Nanobody substitutions against an acyl-CoA thioesterase

The target is an acyl-CoA thioesterase from Alphaproteobacteria: MQDVAADRQTDRADVTERADLVLPGQANHYGTLFAGQALSLMASAAFTAASRHARHDMVLTGVDTLRLDAPVPVGSLFVTQARLQRRGRSSVTIAVTGICENPRSGHRTQVAQGQFRLVAVDPDGRPQPITDRSSADENP

The starting nanobody, numbered sequentially along the chain, is: QVQLVESGGGLVQAGGSLRLSCAASGSISRVLLMGWYRQAPGKQRELVAAIFSNGATEYADSVKGRFTLSRDNAKNTVYLQMNSLKPEDTAVYYCNVIASGIYWGQGTQVTVSS

Predicted structure:
């Protein structure tokens, strides 16, 4: 019943969001977040969202349209928003948006994006079907 | 399943050198990033150096010019050559790989005595 009243809000309700304060140790000499750190945070968000959706171990099989478009200064929040974009039999595509947020004003600017493809795997590392949480309750 | 094994840490005098290595057990595919982080007691973990799939590198400013990251793709191994070590470099160093999964090593202690 989780999706009965939903329209486009259901997709947004599956958003995994995390905010991380950018500290000097995470930044280059220009005072902006290292790209490697940003990618690590985005990948973590993708794995988290995929794992919550699938409730299986997930393996990354590809990353598309990865862009780190603008700097994130020390003292800003780097916010990752990860959402399910597409679901296959054993796979999901997670769209991750990186956002620079001014912690004082709350102003947000999108500064990164990427699409992460993950596959649900069994303990032997072989692909296995993802059970839809809504459909699982109705399953024979 | 992939496990990361760090080696090469230890105790060294200031001005000395150490070479860290991180070897993946098993096959890694789809490597996006390999690198090193460090964490001193009571401090947050910080990026030291990273190498991207396209060969681009990043270094923390505090280590630039002293530390050199390199990768042996055939062995799925990343190395960190640490020269001109300072007491401020004392920390546990962690290998990180973002690939088919997100993998972290258990850490190796580096202690630089004055």
């Amino acid at each position: 019943m989780q999706d009965v009243a939903a329209d486009r809000q259901t997709d947004r309700a599956d958003v995994t969001e995390r905010a991380d304060l950018v500290l000097p140790g995470q930044a280059n000499h220009y005072g902006t977040l290292f790209a490697g750190q940003a990618l690590s945070l985005m990948a973590s968000a993708a794995f988290t969202a995929a794992s919550r959706h699938a409730r299986h171990d997930m393996v990354l099989t590809g990353v598309d349209t990865l862009r780190l478009d603008a700097p994130v200064p020390v003292g800003s929040l780097f916010v990752t928003q990860a959402r399910l974009q597409r679901r296959g039999r054993s796979s999901v595509t997670i769209a991750v948006t990186g956002i620079c947020e001014n912690p004082r004003s709350g102003h947000r600017t999108q500064v990164a994006q990427g699409q992460f493809r993950l596959v649900a795997v069994d303990p032997d590392g072989r692909p296995q079907p993802i059970t839809d949480r809504s459909s699982a309750d109705e399953n024979p | 399943q992939v496990q990361l094994v760090e080696s090469g840490g230890g105790l060294v005098q200031a001005g000395g050198s150490l070479r860290l290595s991180c070897a993946a057990s098993g096959s890694i595919s789809r490597v996006l990033l390999m690198g090193w982080y460090r964490q001193a007691p009571g401090k947050q973990r910080e990026l030291v150096a990273a190498i991207f799939s396209n060969g681009a590198t990043e270094y923390a400013d505090s280590v630039k010019g002293r530390f050199t990251l390199s990768r042996d793709n055939a062995k799925n191994t990343v190395y960190l050559q640490m020269n001109s070590l300072k007491p401020e470099d004392t920390a546990v160093y962690y290998c990180n790989v973002i690939a088919s999964g997100i993998y972290w090593g258990q850490g190796t202690q580096v202690t630089v005595s004055s």

Every structure and binding effect described here is a computational prediction, not a measurement.

The first mutant changes S to I at position 100, in CDR3, and is predicted to diminish binding sharply. S100 makes a backbone-to-backbone hydrogen bond with L60, in a target strand. With isoleucine, the complex cannot be placed reliably. A bulkier hydrophobic side chain may disturb that pairing, but this is only an inference. The starting design remains the incumbent.

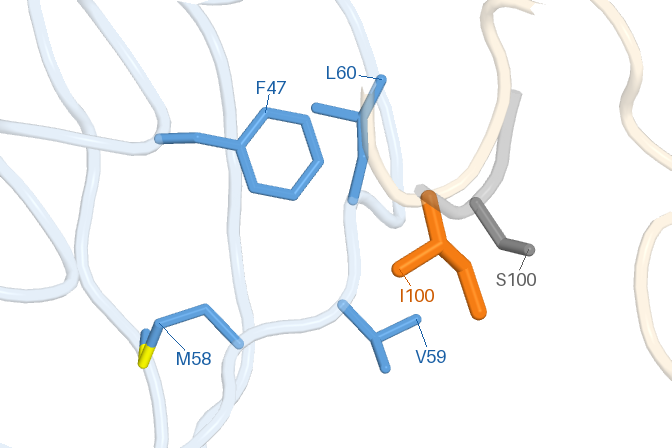
S to I at position 100, overlaid on the earlier pose near target F47, M58, V59 and L60, with the old side chain gray, the new one orange and target residues blue. Dashes in these pictures mark polar contacts in a single prediction; a bond that most other predictions lack is treated as absent in the text.

Combining E to F at position 58, in CDR2, with S to W at position 100 is predicted to diminish binding greatly. E58 lies against target F34 and A35 and hydrogen bonds to the backbone of target A35 and G36, which a phenyl ring cannot do. The mutant has no dependable pose, and either substitution could be responsible. Neither is kept.

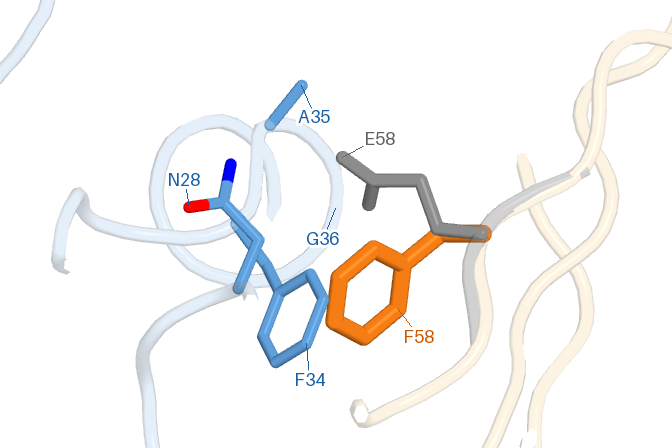
E to F at position 58, overlaid on the earlier pose near target N28, F34, A35 and G36.

With S to T at position 100, predicted binding is essentially unchanged. Threonine preserves the backbone bond to target L60 and adds contact with target V59. It branches like isoleucine but is smaller and retains a hydroxyl, which may be why it is tolerated. The incumbent keeps its serine.

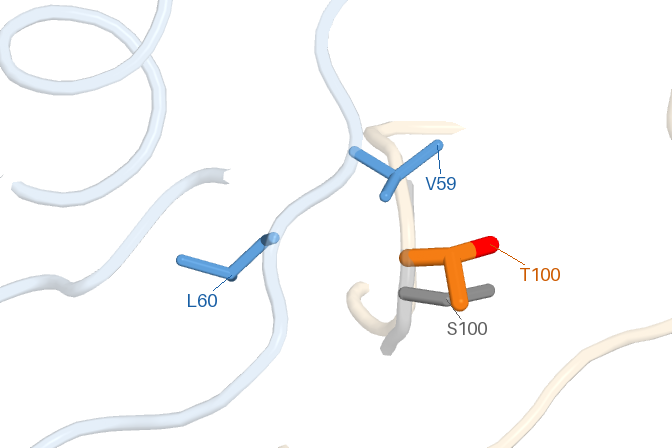
S to T at position 100, beside target V59 and L60.

Changing N to H at position 96, in CDR3, is predicted to boost binding. The asparagine only grazes S40 on a target helix, whereas histidine hydrogen bonds to it. The ring probably carries a polar nitrogen just far enough to meet the serine. This mutant becomes the incumbent.

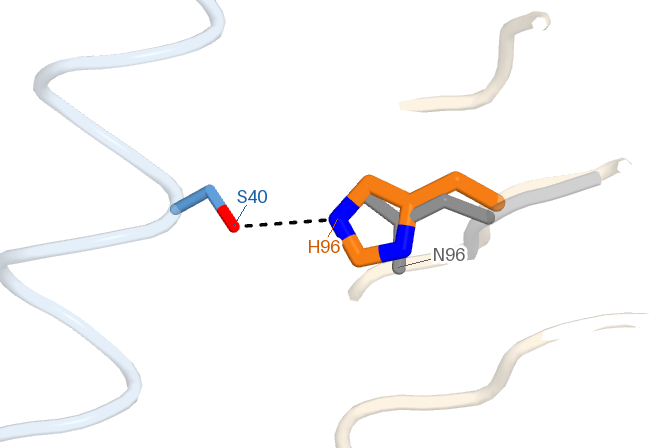
N to H at position 96, beside target S40.

Two CDR1 substitutions, L to Y at position 32 and M to A at position 34, together bring a predicted boost in binding. In the incumbent, L32 touches only target V63. Tyrosine spreads across target L60, G62 and V63 and hydrogen bonds to the G62 backbone, which a glycine leaves accessible. Binder position 34 has no lasting target contact either way, and binder L33 loses contact with target L39. Tyrosine is the more obvious contributor, but an indirect effect of alanine is possible. Both join H96 in the new incumbent.

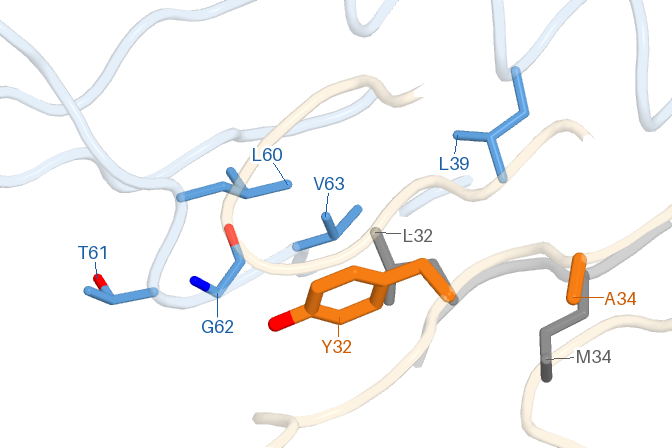
L to Y at position 32 and M to A at position 34, with target L39, L60, T61, G62 and V63.

Reverting Y to L at position 32 and H to N at position 96 is predicted to diminish binding. Leucine touches target L60 and V63 but gives up G62, and asparagine loses the hydrogen bond to target S40. Binder I98 also parts from target L39. New contacts, from binder R30 to target T61 and binder Y37 to target Q37, do not compensate. The result supports Y32 and H96 as a pair, and both stay.

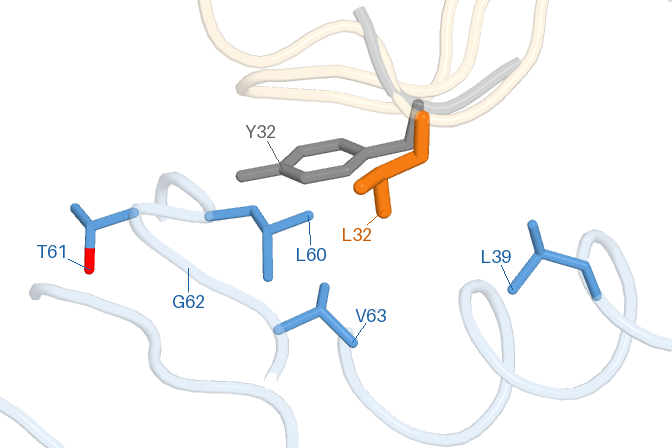
Y to L at position 32, with target L39, L60, T61, G62 and V63.

For Y to R at position 32 with F to G at position 52, binding is predicted to diminish steeply. Y32 covers the target strand around G62, while F52, in CDR2, rests on A35, G36 and L39 of the target helix. Removing both rings leaves no trustworthy pose, plausibly because two separate patches lose their cover. The incumbent stands.

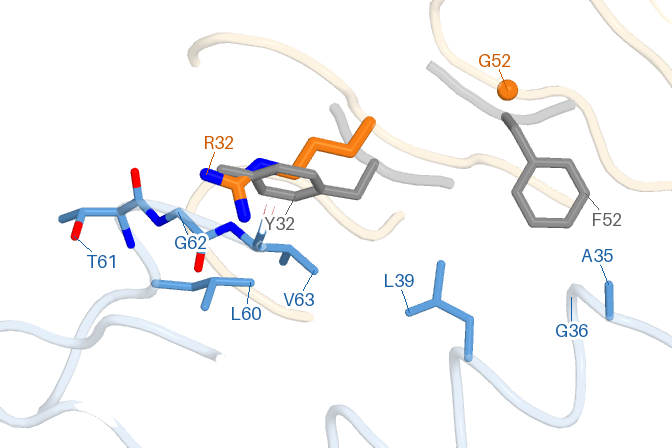
Y to R at position 32 and F to G at position 52, overlaid on the earlier pose near target A35, G36, L39, L60, G62 and V63.

Substituting I to R at position 98, in CDR3, is predicted to diminish binding severely. I98 nestles against L39, S40 and A43 of the target helix. The arginine mutant cannot be positioned with confidence. A long, charged side chain seems ill suited to this compact, largely nonpolar spot, and isoleucine stays.

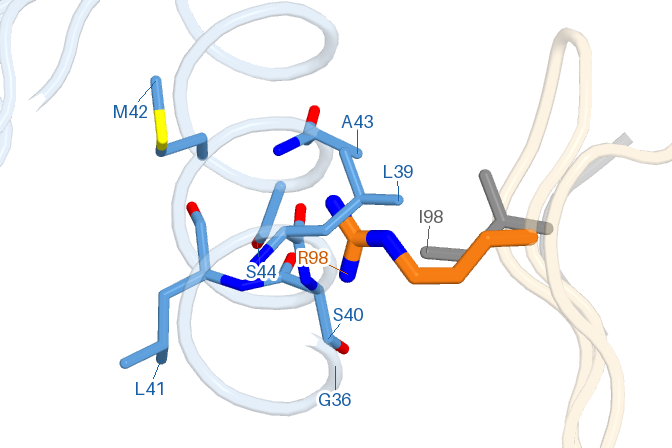
I to R at position 98, overlaid on the earlier pose near target G36, L39, S40, A43 and S44.

The next mutant pairs I to Y at position 98 with S to Y at position 100, and predicted binding diminishes by a wide margin. The original residues supply the contacts with target L39, S40 and A43 and the backbone bond to target L60. With two tyrosines the pose is uncertain. Crowding is plausible, though it cannot be assigned to either ring, and the mutant is dropped.

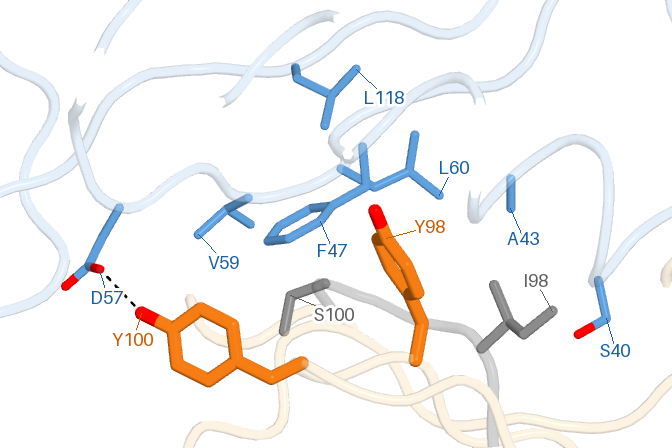
I to Y at position 98 and S to Y at position 100, with target S40, A43, F47, V59 and L60.

I to Y at position 102, also in CDR3, leaves predicted binding about level. Isoleucine contacts target A43, S44 and F47. Tyrosine keeps these and reaches target S40, hydrogen bonding to its side chain and backbone, while binder Y37 gains contact with target Q37. The contacts do not explain why no benefit follows. The incumbent retains I102.

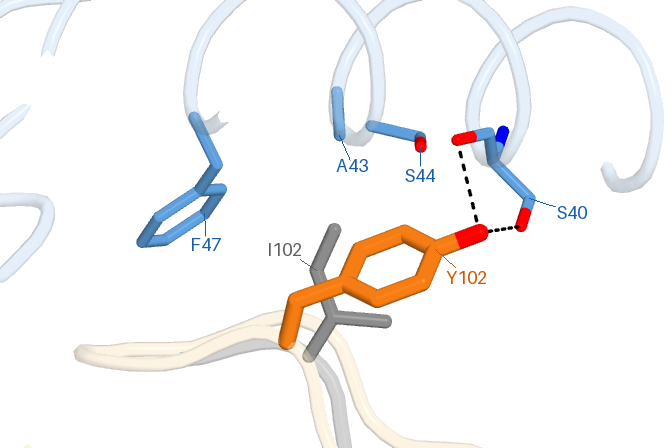
I to Y at position 102, with target S40, A43, S44 and F47.

On its own, S to Y at position 100 is predicted to diminish binding. Tyrosine keeps the backbone bond to target L60 and touches target V59, just as threonine does, so these contacts do not account for the loss. The decline is milder than with tyrosine at both 98 and 100, suggesting that Y98 adds a cost of its own. Serine stays.

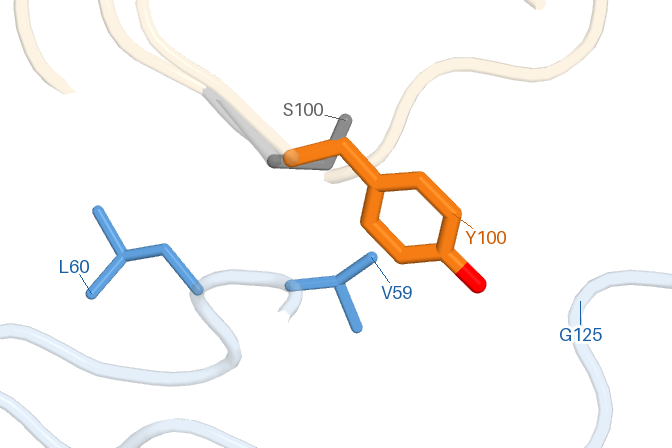
S to Y at position 100, with target V59, L60 and G125.

When H to N at position 96 accompanies I to V at position 98, binding is predicted to diminish. Asparagine again loses the hydrogen bond to target S40. Valine, one carbon smaller than isoleucine, loses target L39 and only brushes target S40, A43 and L60. Both appear to loosen contact with the helix, though their shares cannot be separated. Neither is adopted.

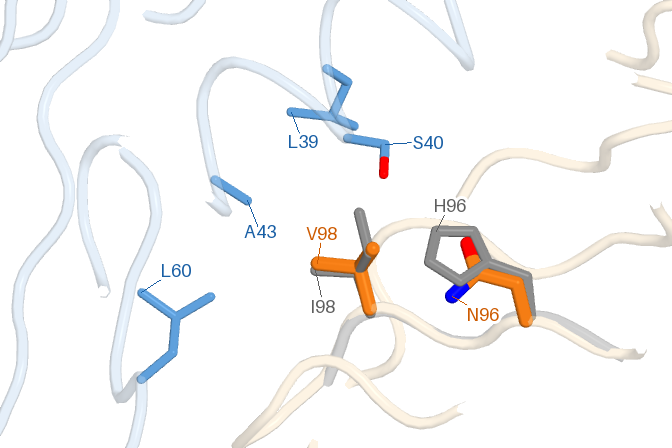
H to N at position 96 and I to V at position 98, with target L39, S40, A43 and L60.

Making E to I at position 58 together with S to I at position 100 is predicted to diminish binding heavily. Isoleucine cannot reproduce the glutamate's hydrogen bonds to target A35 and G36, and no reliable pose emerges. Because I100 alone does similar damage in the starting design, this says little about position 58. The incumbent is unchanged.

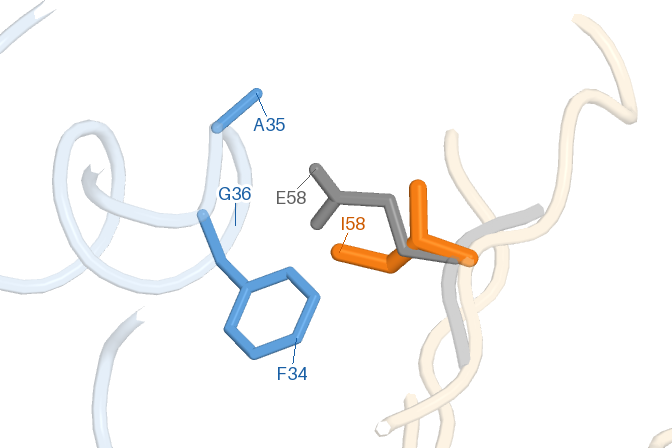
E to I at position 58, overlaid on the earlier pose near target F34, A35 and G36.

I to T at position 98 diminishes predicted binding drastically. Where isoleucine sits firmly against target L39, S40 and A43, threonine makes only glancing contact with target A43 and L60. It is branched like isoleucine but smaller and polar, so the site appears to need enough nonpolar bulk in a compact shape. I98 is retained.

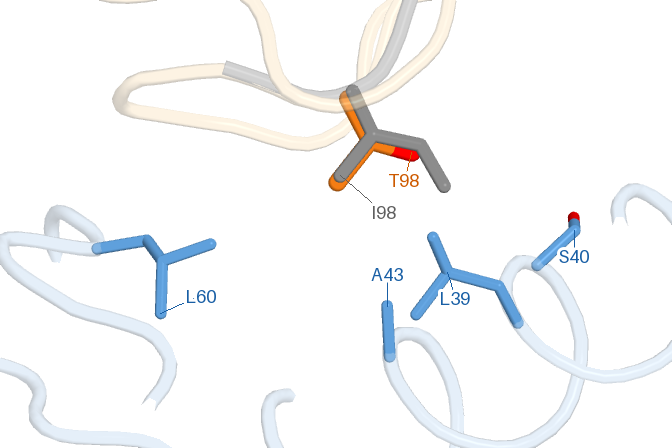
I to T at position 98, with target L39, S40, A43 and L60.

A single substitution, E to W at position 58, is predicted to diminish binding strongly. The glutamate's carboxylate suits the backbone NH groups of target A35 and G36, at the start of a helix. Tryptophan cannot accept those hydrogen bonds and is much larger, and the mutant yields no credible pose. Lost bonding, crowding or both could be the cause. E58 stays.

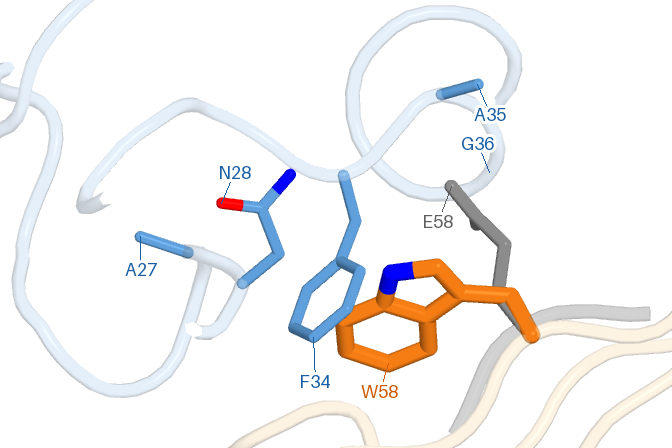
E to W at position 58, overlaid on the earlier pose near target A27, N28, F34, A35 and G36.

With Y to R at position 32 and L to F at position 33, both in CDR1, predicted binding diminishes greatly. Arginine keeps only target V63, losing target L60, G62 and the backbone hydrogen bond. Phenylalanine adds target L39 to the leucine's contact with target G36. The lost strand contacts are the likelier cause, although neither substitution is tested alone. Both are discarded.

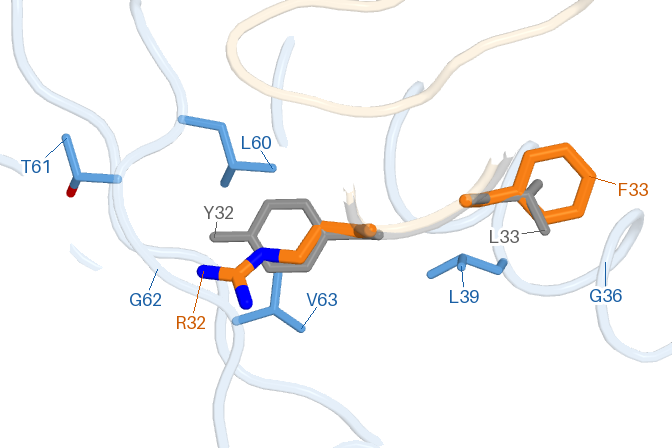
Y to R at position 32 and L to F at position 33, with target G36, L39, L60, T61, G62 and V63.

The best design overall carries L to Y at position 32, M to A at position 34 and N to H at position 96. It has a confidently modelled interface and is predicted to bind far better than the starting nanobody.

Its sequence is: QVQLVESGGGLVQAGGSLRLSCAASGSISRVYLAGWYRQAPGKQRELVAAIFSNGATEYADSVKGRFTLSRDNAKNTVYLQMNSLKPEDTAVYYCHVIASGIYWGQGTQVTVSS

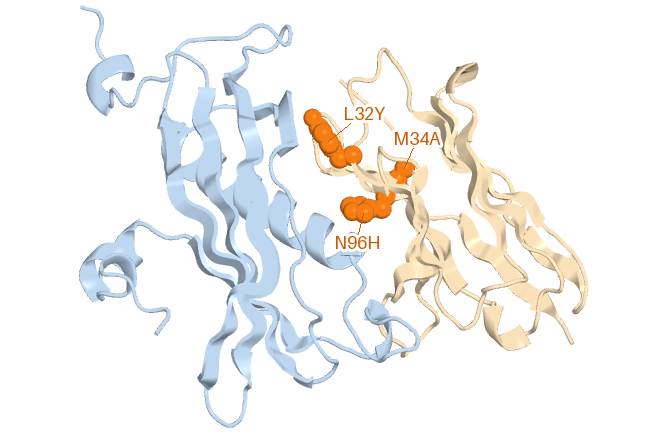
The whole final complex, with the target pale blue, the binder pale orange and the side chains that differ from the start as orange spheres.

Along the target helix, the predictions favor glutamate at binder position 58 to meet the A35 and G36 backbone, histidine at 96 to hydrogen bond with S40, and isoleucine at 98 to fill the space by L39 and A43. Binder F52 also covers this helix, though it is never varied alone. Position 102 accepts isoleucine or tyrosine against target A43, S44 and F47.

Along the target strand, they favor tyrosine at binder position 32, introduced together with A34, and a small hydroxyl-bearing residue, serine or threonine, at 100, where the backbone pairs with target L60. Binder framework residues Y37, Q44, E46, L47 and D61 also contact the target but are untested.

The predictions argue against arginine or threonine at binder position 98, tryptophan at 58, and isoleucine or tyrosine at 100. Arginine at 32, valine or tyrosine at 98, phenylalanine or isoleucine at 58, glycine at 52, phenylalanine at 33 and tryptophan at 100 fare poorly too, but are seen only in double mutants. Extra contacts alone do not guarantee a predicted gain: both improvements add a hydrogen bond while leaving the contacts of binder E58, I98 and S100 in place.